Engineer: The target is the lipoyl-binding domain of the dihydrolipoyllysine-residue succinyltransferase component of the 2-oxoglutarate dehydrogenase complex from Buchnera aphidicola subsp. Baizongia pistaciae.

Target sequence: IINIFIPDLPESVTDATIIKWHKKKGDKVQEDTILVDIETDKVILEIPSPSDGILNSIIADKGKIVLPGQVIGTLLKIG

Starting minibinder: MEFYRRYKRILYREAGDRRTYRFYSDFFDRFFYQYRRAGFSERYLRRYLERFLRSIIRAIRRLRRRRQ

Predicted starting complex, target first:
């Protein structure tokens, strides 16, 4: 199990918002598949899958406000 | 970690001023070391940082167009 998390953000960026998950729970994904888009007021982050696997859970769904270091989903690694 | 230094040089060039560079460089540093400490692969870090760098450059260029 690999945690998908929000990276540490600079002091002036206190939170982020989930824009869109490109995959759903149970979907098989490949390394580098974009899983989720996260918006901050400074930059948009596109979080790619770190490996081949199955998107195991979505913890923070579209529209949810998330904090630095927060786990927003999990990936079941295959391979 | 040559890609990290290369991406930092590109950021320095694109930022256009010291304050902007310092802000995004700090964001870049926090991202890099957080994921490295968590055990993510060098390949993943390189690709993720590349995407992040592109997003930062778009953000910087948008701000400059507004001031223009």
């Amino acid at each position: 199990i690999i945690n998908i998390f929000i990276p540490d953000l600079p002091e002036s960026v206190t939170d982020a918002t989930i824009i869109k998950w490109h995959k759903k729970k149970g979907d098989k994904v490949q390394e580098d598949t974009i899983l989720v888009d996260i918006e901050t007021d400074k930059v948009i982050l596109e979080i790619p899958s770190p490996s081949d696997g199955i998107l195991n859970s979505i913890i923070a769904d579209k529209g949810k406000i998330v904090l630095p270091g927060q786990v927003i989903g999990t990936l079941l690694k295959i391979g | 970690m040559e890609f990290y230094r290369r991406y930092k040089r590109i950021l320095y060039r694109e930022a256009g001023d010291r304050r902007t560079y310092r802000f995004y460089s700090d964001f870049f540093d926090r991202f890099f070391y957080q994921y490295r400490r968590a055990g993510f692969s060098e390949r993943y870090l390189r690709r993720y940082l590349e995407r992040f760098l592109r997003s930062i450059i778009r953000a910087i260029r948008r701000l400059r167009r507004r001031r223009q």

Analyst: All structures and binding effects here are computed predictions, not measurements.

Engineer: Does the binder mutation Asp26Val reduce binding to the target?

Analyst: Yes, it reduces predicted binding. Asp26, in the binder's second helix, only grazes target Pro10, yet with valine the binder has no reliable placement. That marginal contact doesn't explain the loss.

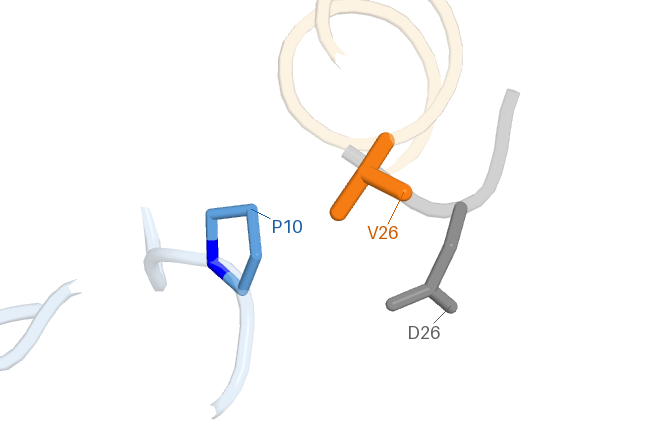
Asp26Val beside target Pro10, with the old side chain gray, the new one orange and target residues blue. Throughout, dashed lines are the polar contacts of just the one model drawn; some don't hold up in repeat predictions, and the text doesn't count them.

Engineer: Does Phe40Met/Arg47Tyr cost us anything in binding?

Analyst: Yes, predicted binding drops, and the pose becomes uncertain. In the parent sequence, loop residue Phe40 rests against target Ile2, Phe5 and Pro50, while Arg47 in the third helix forms a salt bridge with target Asp32. Neutral tyrosine cannot replace that charge, though either mutation could be responsible.

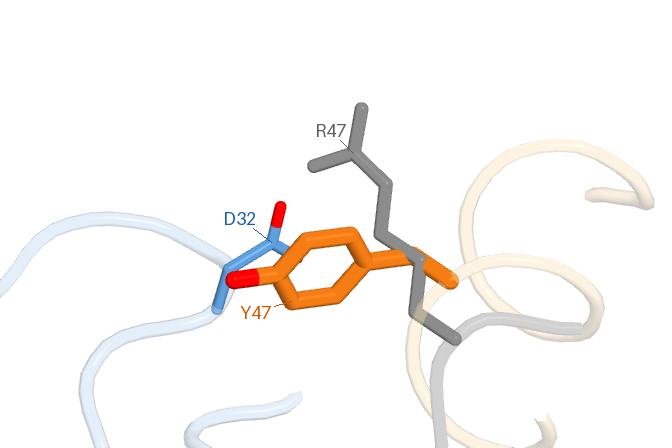
Arg47Tyr beside target Asp32.

Engineer: Tell me what Tyr24Glu/Tyr44Arg/Arg47Lys does to affinity.

Analyst: It lowers predicted affinity, leaving no dependable pose. Binder Tyr24 and Tyr44 hydrogen-bond to the backbone of target Lys42 and Pro48, respectively, and Tyr44 also covers target Pro48 through Pro50. Lysine retains Arg47's charge, so I suspect the lost tyrosines, but neither is isolated.

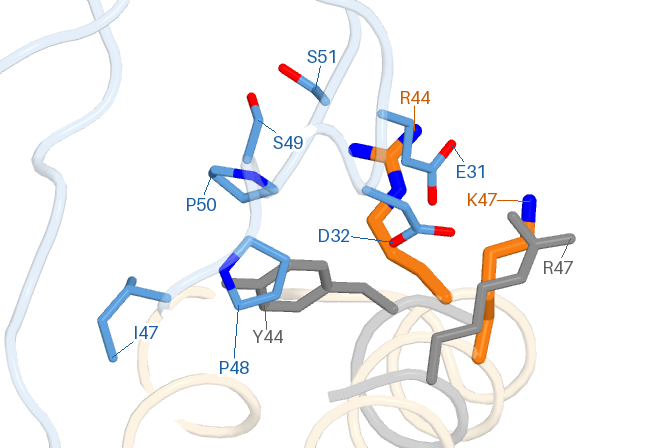
Tyr44Arg/Arg47Lys near target Glu31, Asp32 and Ile47 through Ser51.

Engineer: Would Gln34Ser/Ala38Arg bind better or worse than the parent sequence?

Analyst: Better, by prediction, so both second-helix mutations carry forward. Serine keeps glutamine's contact with target Pro7 and its hydrogen bond to the target's Asp8 backbone, but gives up target Phe5. Arginine meets that ring as alanine does, perhaps covering it more fully. Neither earns the credit alone.

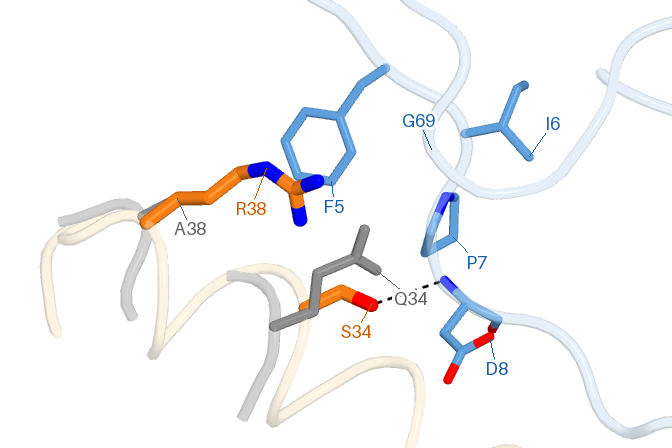
Gln34Ser/Ala38Arg near target Phe5, Pro7 and Asp8.

Engineer: If Arg58His were made, would you call the result a stronger or weaker binder?

Analyst: Neither; predicted binding is comparable. Arg58 in the third helix only brushes target Glu46, and histidine makes no lasting contact, suggesting a peripheral position. The parent sequence keeps arginine.

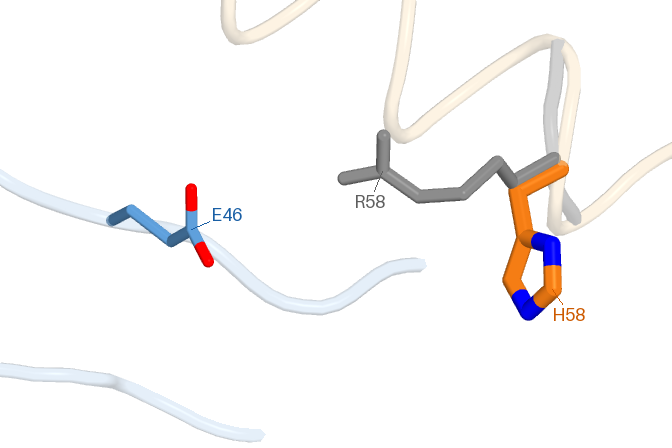
Arg58His beside target Glu46.

Engineer: Does Phe27Gly/Phe40Ile/Tyr48Met sacrifice binding strength?

Analyst: Yes, a great deal of predicted strength, with no trustworthy pose. Three binder rings disappear: Phe27 from target Leu9, Pro10 and Val43, Phe40 from the patch around target Phe5, and Tyr48 from target Ile47 and Pro48. Hydrophobic coverage probably suffers, and glycine may also loosen the second helix.

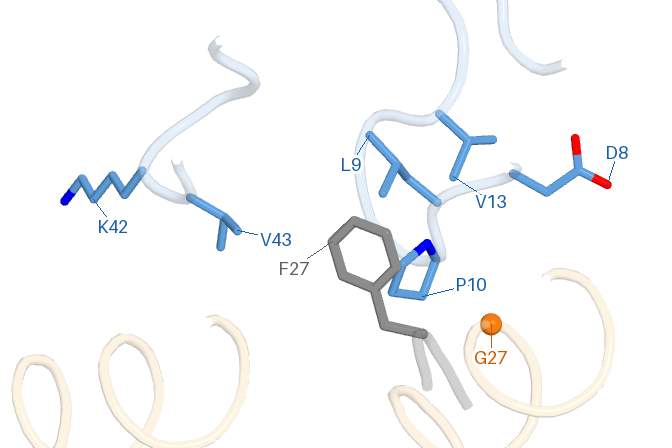
Phe27Gly among target Leu9, Pro10 and Val43.

Engineer: Does Tyr24Gln/Tyr48Phe/Ser55Tyr reduce binding?

Analyst: Yes, predicted binding falls sharply, and the placement is unreliable. Binder Tyr24 and Ser55 originally hydrogen-bond to the backbone of target Lys42 and Ile44. Phenylalanine preserves Tyr48's ring, whereas tyrosine may be too bulky for Ser55's place against the target strand. This trial cannot separate the effects.

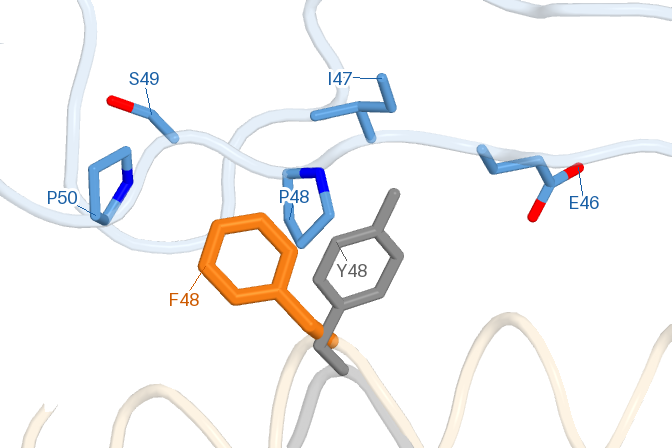
Tyr48Phe near target Ile47 and Pro48, with the variant laid onto the earlier design's pose.

Engineer: Does Arg30Lys/Arg38Leu/Phe52Val cost us anything?

Analyst: Yes, much predicted binding is lost, and no convincing pose emerges. Binder Arg30 lies along target Asp8 through Pro10 and pairs with the aspartate, Arg38 meets target Phe5, and Phe52 covers target Val43 and Leu45. The shorter replacements may fail to reach those partners.

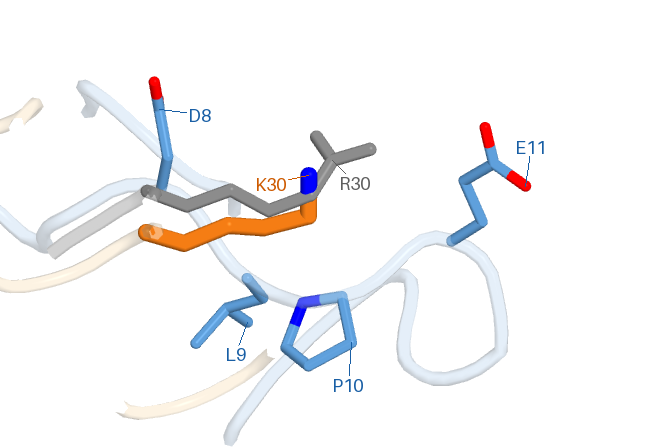
Arg30Lys beside target Asp8 through Glu11.

Engineer: Tell me what Asp26Leu/Tyr35Met/Arg51Val does to affinity.

Analyst: It greatly lowers predicted affinity, and the new contacts are uncertain. Binder Asp26 is marginal to the interface, but Tyr35 sits against target Phe5 and Pro7, and Arg51 pairs with target Asp32 while touching target Ile34 and Pro48. Losing the ring and the salt bridge plausibly contributes.

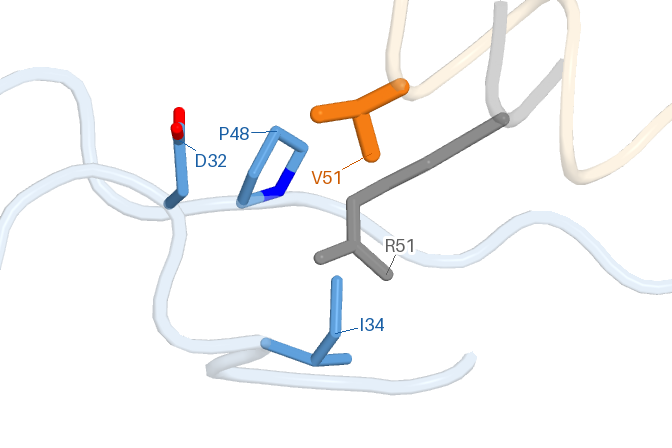
Arg51Val near target Asp32, Ile34 and Pro48.

Engineer: Would Phe31Leu bind better or worse than the parent sequence?

Analyst: Far better in the predictions, and it carries forward. At this second-helix position, phenylalanine touches target Pro7 and Leu45, while leucine keeps only Pro7. Binder Arg47 also settles against target Asp32 and loses a salt bridge to target Glu31. A smaller hydrophobic side chain may let the helices seat better, though the contacts alone don't explain so large a gain.

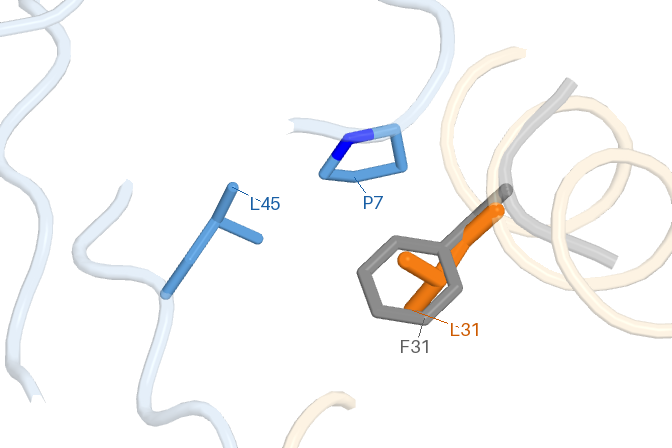
Phe31Leu beside target Pro7 and Leu45.

Engineer: With Leu31Ile/Arg38Tyr/Ala59Ile, would you call the binder stronger or weaker?

Analyst: Much weaker, as modelled. The positions keep their respective target partners, Pro7, Phe5 and Val43, and tyrosine adds a hydrogen bond to the target's Asn3 backbone. However, binder Tyr24, Ser34 and Tyr48 each lose some packing. Isoleucine branches close to the backbone, which may disturb how the helices sit.

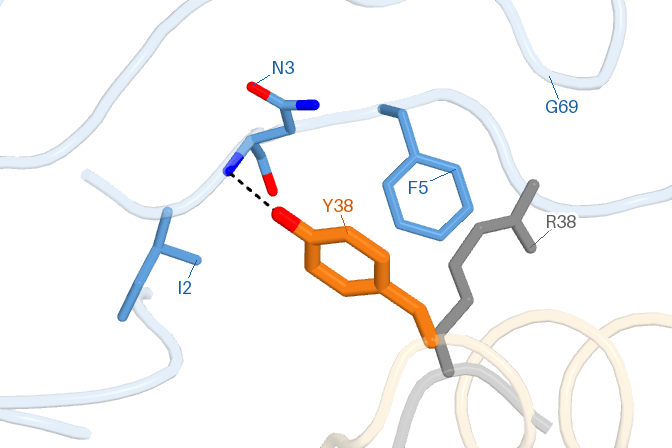
Arg38Tyr near target Asn3 and Phe5.

Engineer: Does Tyr48Val sacrifice binding strength?

Analyst: Yes, predicted strength is sacrificed. Tyrosine reaches from the third helix to target Ile47 and Pro48, while valine reaches only Pro48. In this parent sequence, the lost coverage apparently goes uncompensated.

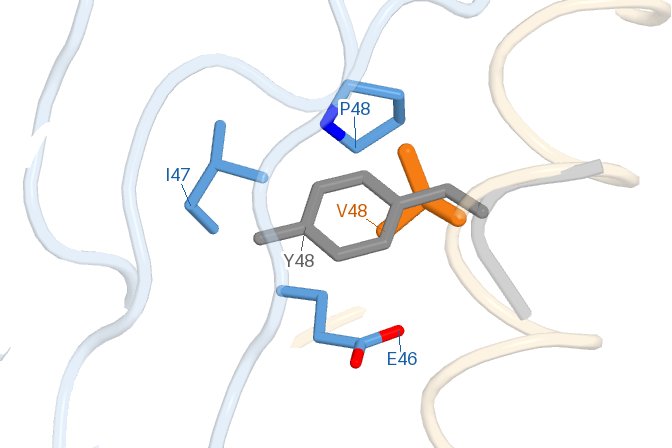
Tyr48Val beside target Glu46, Ile47 and Pro48.

Engineer: Does Tyr24Trp/Ser55Leu reduce binding?

Analyst: Yes, it reduces computed binding. Tryptophan lies against target Lys42 and Val43 without tyrosine's backbone hydrogen bond. Leucine only skims target Val43 and Ile44, lacking serine's bond to the latter, and binder Tyr48 loses target Ile47. The added bulk may fit this edge poorly.

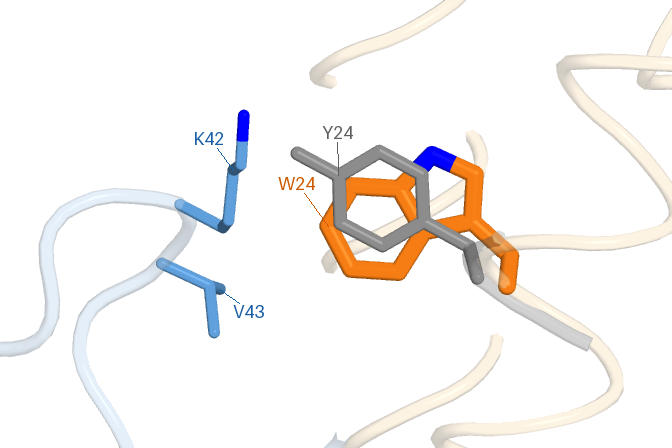
Tyr24Trp beside target Lys42 and Val43.

Engineer: Does Tyr48Ile cost us anything in binding?

Analyst: Yes, binding is predicted to drop. Like valine, isoleucine keeps target Pro48 but misses target Ile47. Binder Phe23 and Tyr24 also release target Lys42, while Phe27 gains target Thr40, suggesting a shift that spreads across the interface.

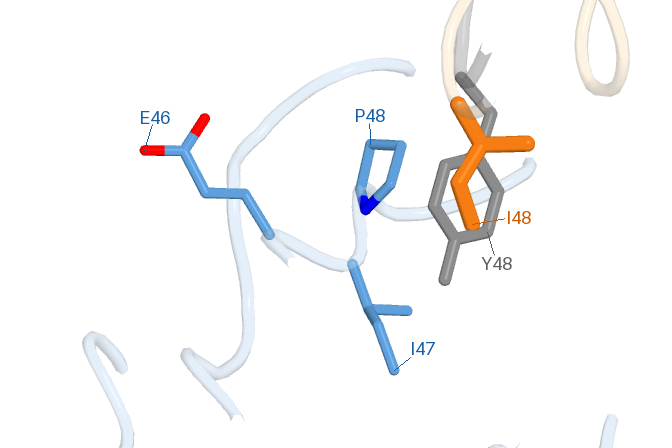
Tyr48Ile beside target Glu46, Ile47 and Pro48.

Engineer: Tell me what Arg47Glu does to affinity.

Analyst: It lowers predicted affinity severely. Arginine's salt bridge with target Asp32 disappears, glutamate finds no stable partner, and binder Arg43 loses its bridge to target Glu31. This acidic target loop probably repels the new negative charge.

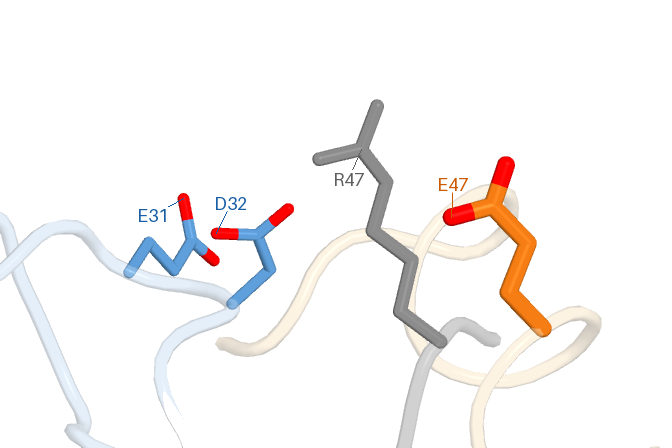
Arg47Glu near target Glu31 and Asp32.

Engineer: Would Arg30Tyr/Phe52Tyr bind better or worse than the parent sequence?

Analyst: Far worse, by prediction, with no settled pose. Binder Arg30 supplies a salt bridge to target Asp8 and a hydrogen bond to the target's Leu9 backbone, and tyrosine lacks its charge. Phe52Tyr brings a polar hydroxyl toward hydrophobic target Val43 and Leu45. Either could be costly.

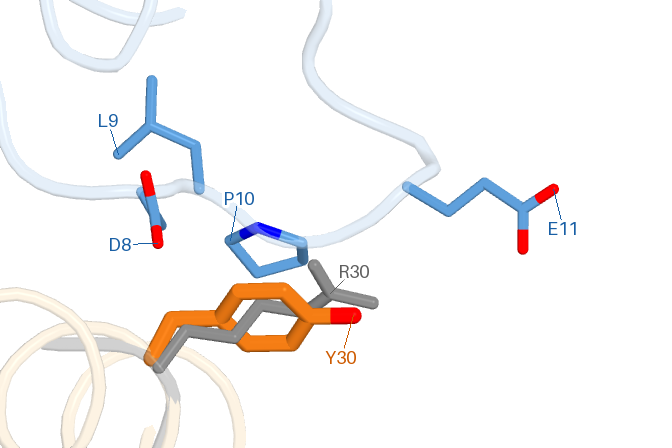
Arg30Tyr beside target Asp8 through Glu11.

Engineer: Would Ser34Phe/Tyr48Phe make a stronger or weaker binder?

Analyst: Weaker, as computed. Binder Phe34 spreads over target Phe5 through Asp8 and Gly69 but loses serine's backbone hydrogen bond, and binder Tyr35 loses target Phe5. Phe48 keeps tyrosine's partners, so position 34 seems the likelier cause despite its broader contact.

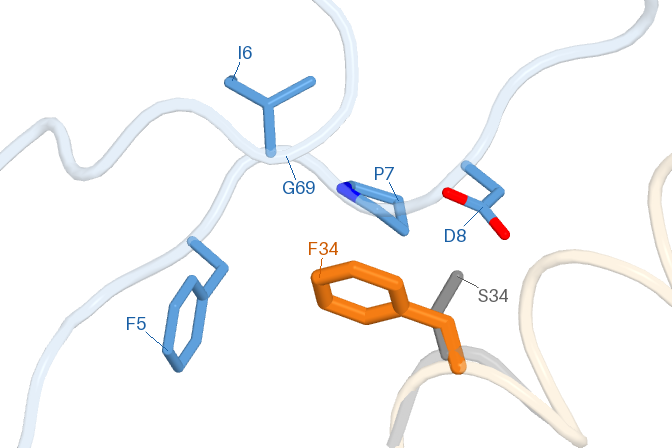
Ser34Phe near target Phe5 through Asp8 and Gly69.

Engineer: Does Tyr24Gln/Ile56Phe sacrifice binding strength?

Analyst: Yes, the predicted loss is large. Glutamine gives up tyrosine's packing and hydrogen bond at target Lys42 and merely grazes target Val43. Phenylalanine loses isoleucine's faint touch on that valine, and binder Ser55 no longer bonds to target Ile44. Together they may unseat this end of the interface.

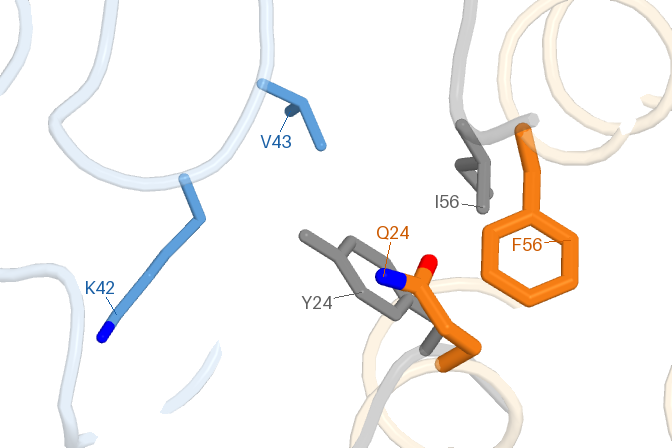
Tyr24Gln/Ile56Phe near target Lys42 and Val43.

Engineer: Does Tyr48Val/Ser55Ala/Leu63Glu reduce binding?

Analyst: No, it increases predicted binding, and all three third-helix mutations carry forward. Valine again keeps only target Pro48, alanine gives up the hydrogen bond to target Ile44, and binder Tyr24 releases target Lys42. In exchange, binder Leu31 gains target Leu45, and Arg51 gains target Pro48 and a salt bridge to target Asp32.

Unlike leucine, Glu63 just reaches target Lys42, where opposite charges may help, and alanine may stabilize the helix. Since Tyr48Val alone is unfavorable, one or both companions presumably make the difference.

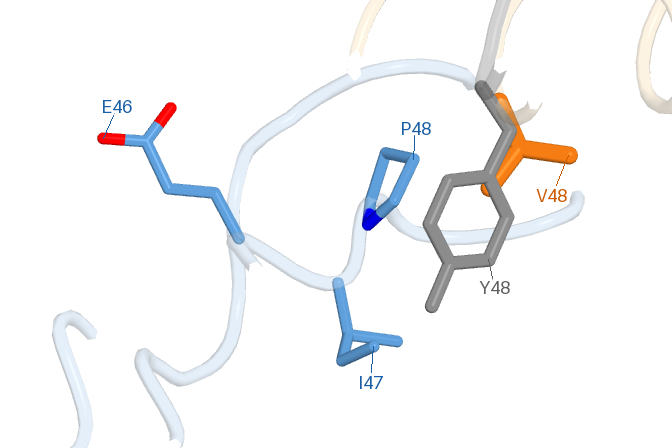
Tyr48Val near target Glu46, Ile47 and Pro48.

Engineer: Which design is best overall?

Analyst: The one carrying Phe31Leu/Gln34Ser/Ala38Arg/Tyr48Val/Ser55Ala/Leu63Glu. It has a confidently modelled interface and is predicted to bind far better than the start.

Its sequence: MEFYRRYKRILYREAGDRRTYRFYSDFFDRLFYSYRRRGFSERYLRRVLERFLRAIIRAIRRERRRRQ

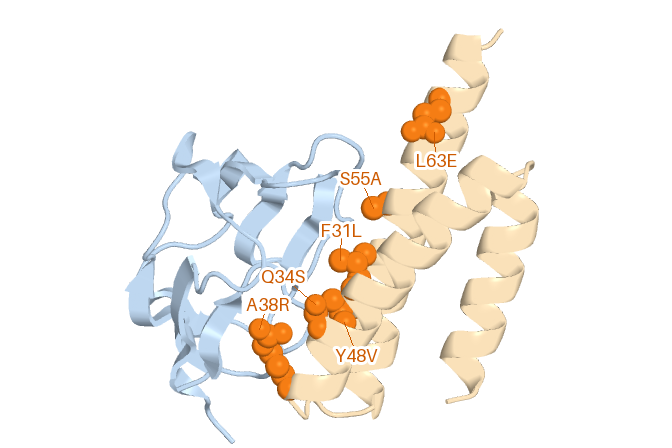
The whole final complex, with the target pale blue, the binder pale orange and side chains that differ from the start as orange spheres.

Engineer: What does this target want from a binder?

Analyst: The predictions favor a hydrophobic center with positive charges beside it. Binder Phe23 and Phe27 cover target Pro10 and its surroundings, Tyr35 and Phe40 meet target Phe5, Tyr44 follows target Pro48 through Pro50, and Phe52 sits on target Leu45 and Ile47. None of those rings is tested alone. The clearest gain is leucine in place of phenylalanine at binder position 31, against target Pro7.

Around that center, they favor arginine at binder position 30 for target Asp8, and at 47 and 51 for target Asp32, with the firmest evidence at 47. A small hydrogen-bonding serine suits binder position 34, in company with Arg38.

They disfavor negative charge at binder position 47, valine at 26, and combinations that strip several interface rings or put large hydrophobic side chains at 34 or 55. Shrinking binder Tyr48 is unfavorable alone, and valine there comes out ahead only alongside Ala55 and Glu63.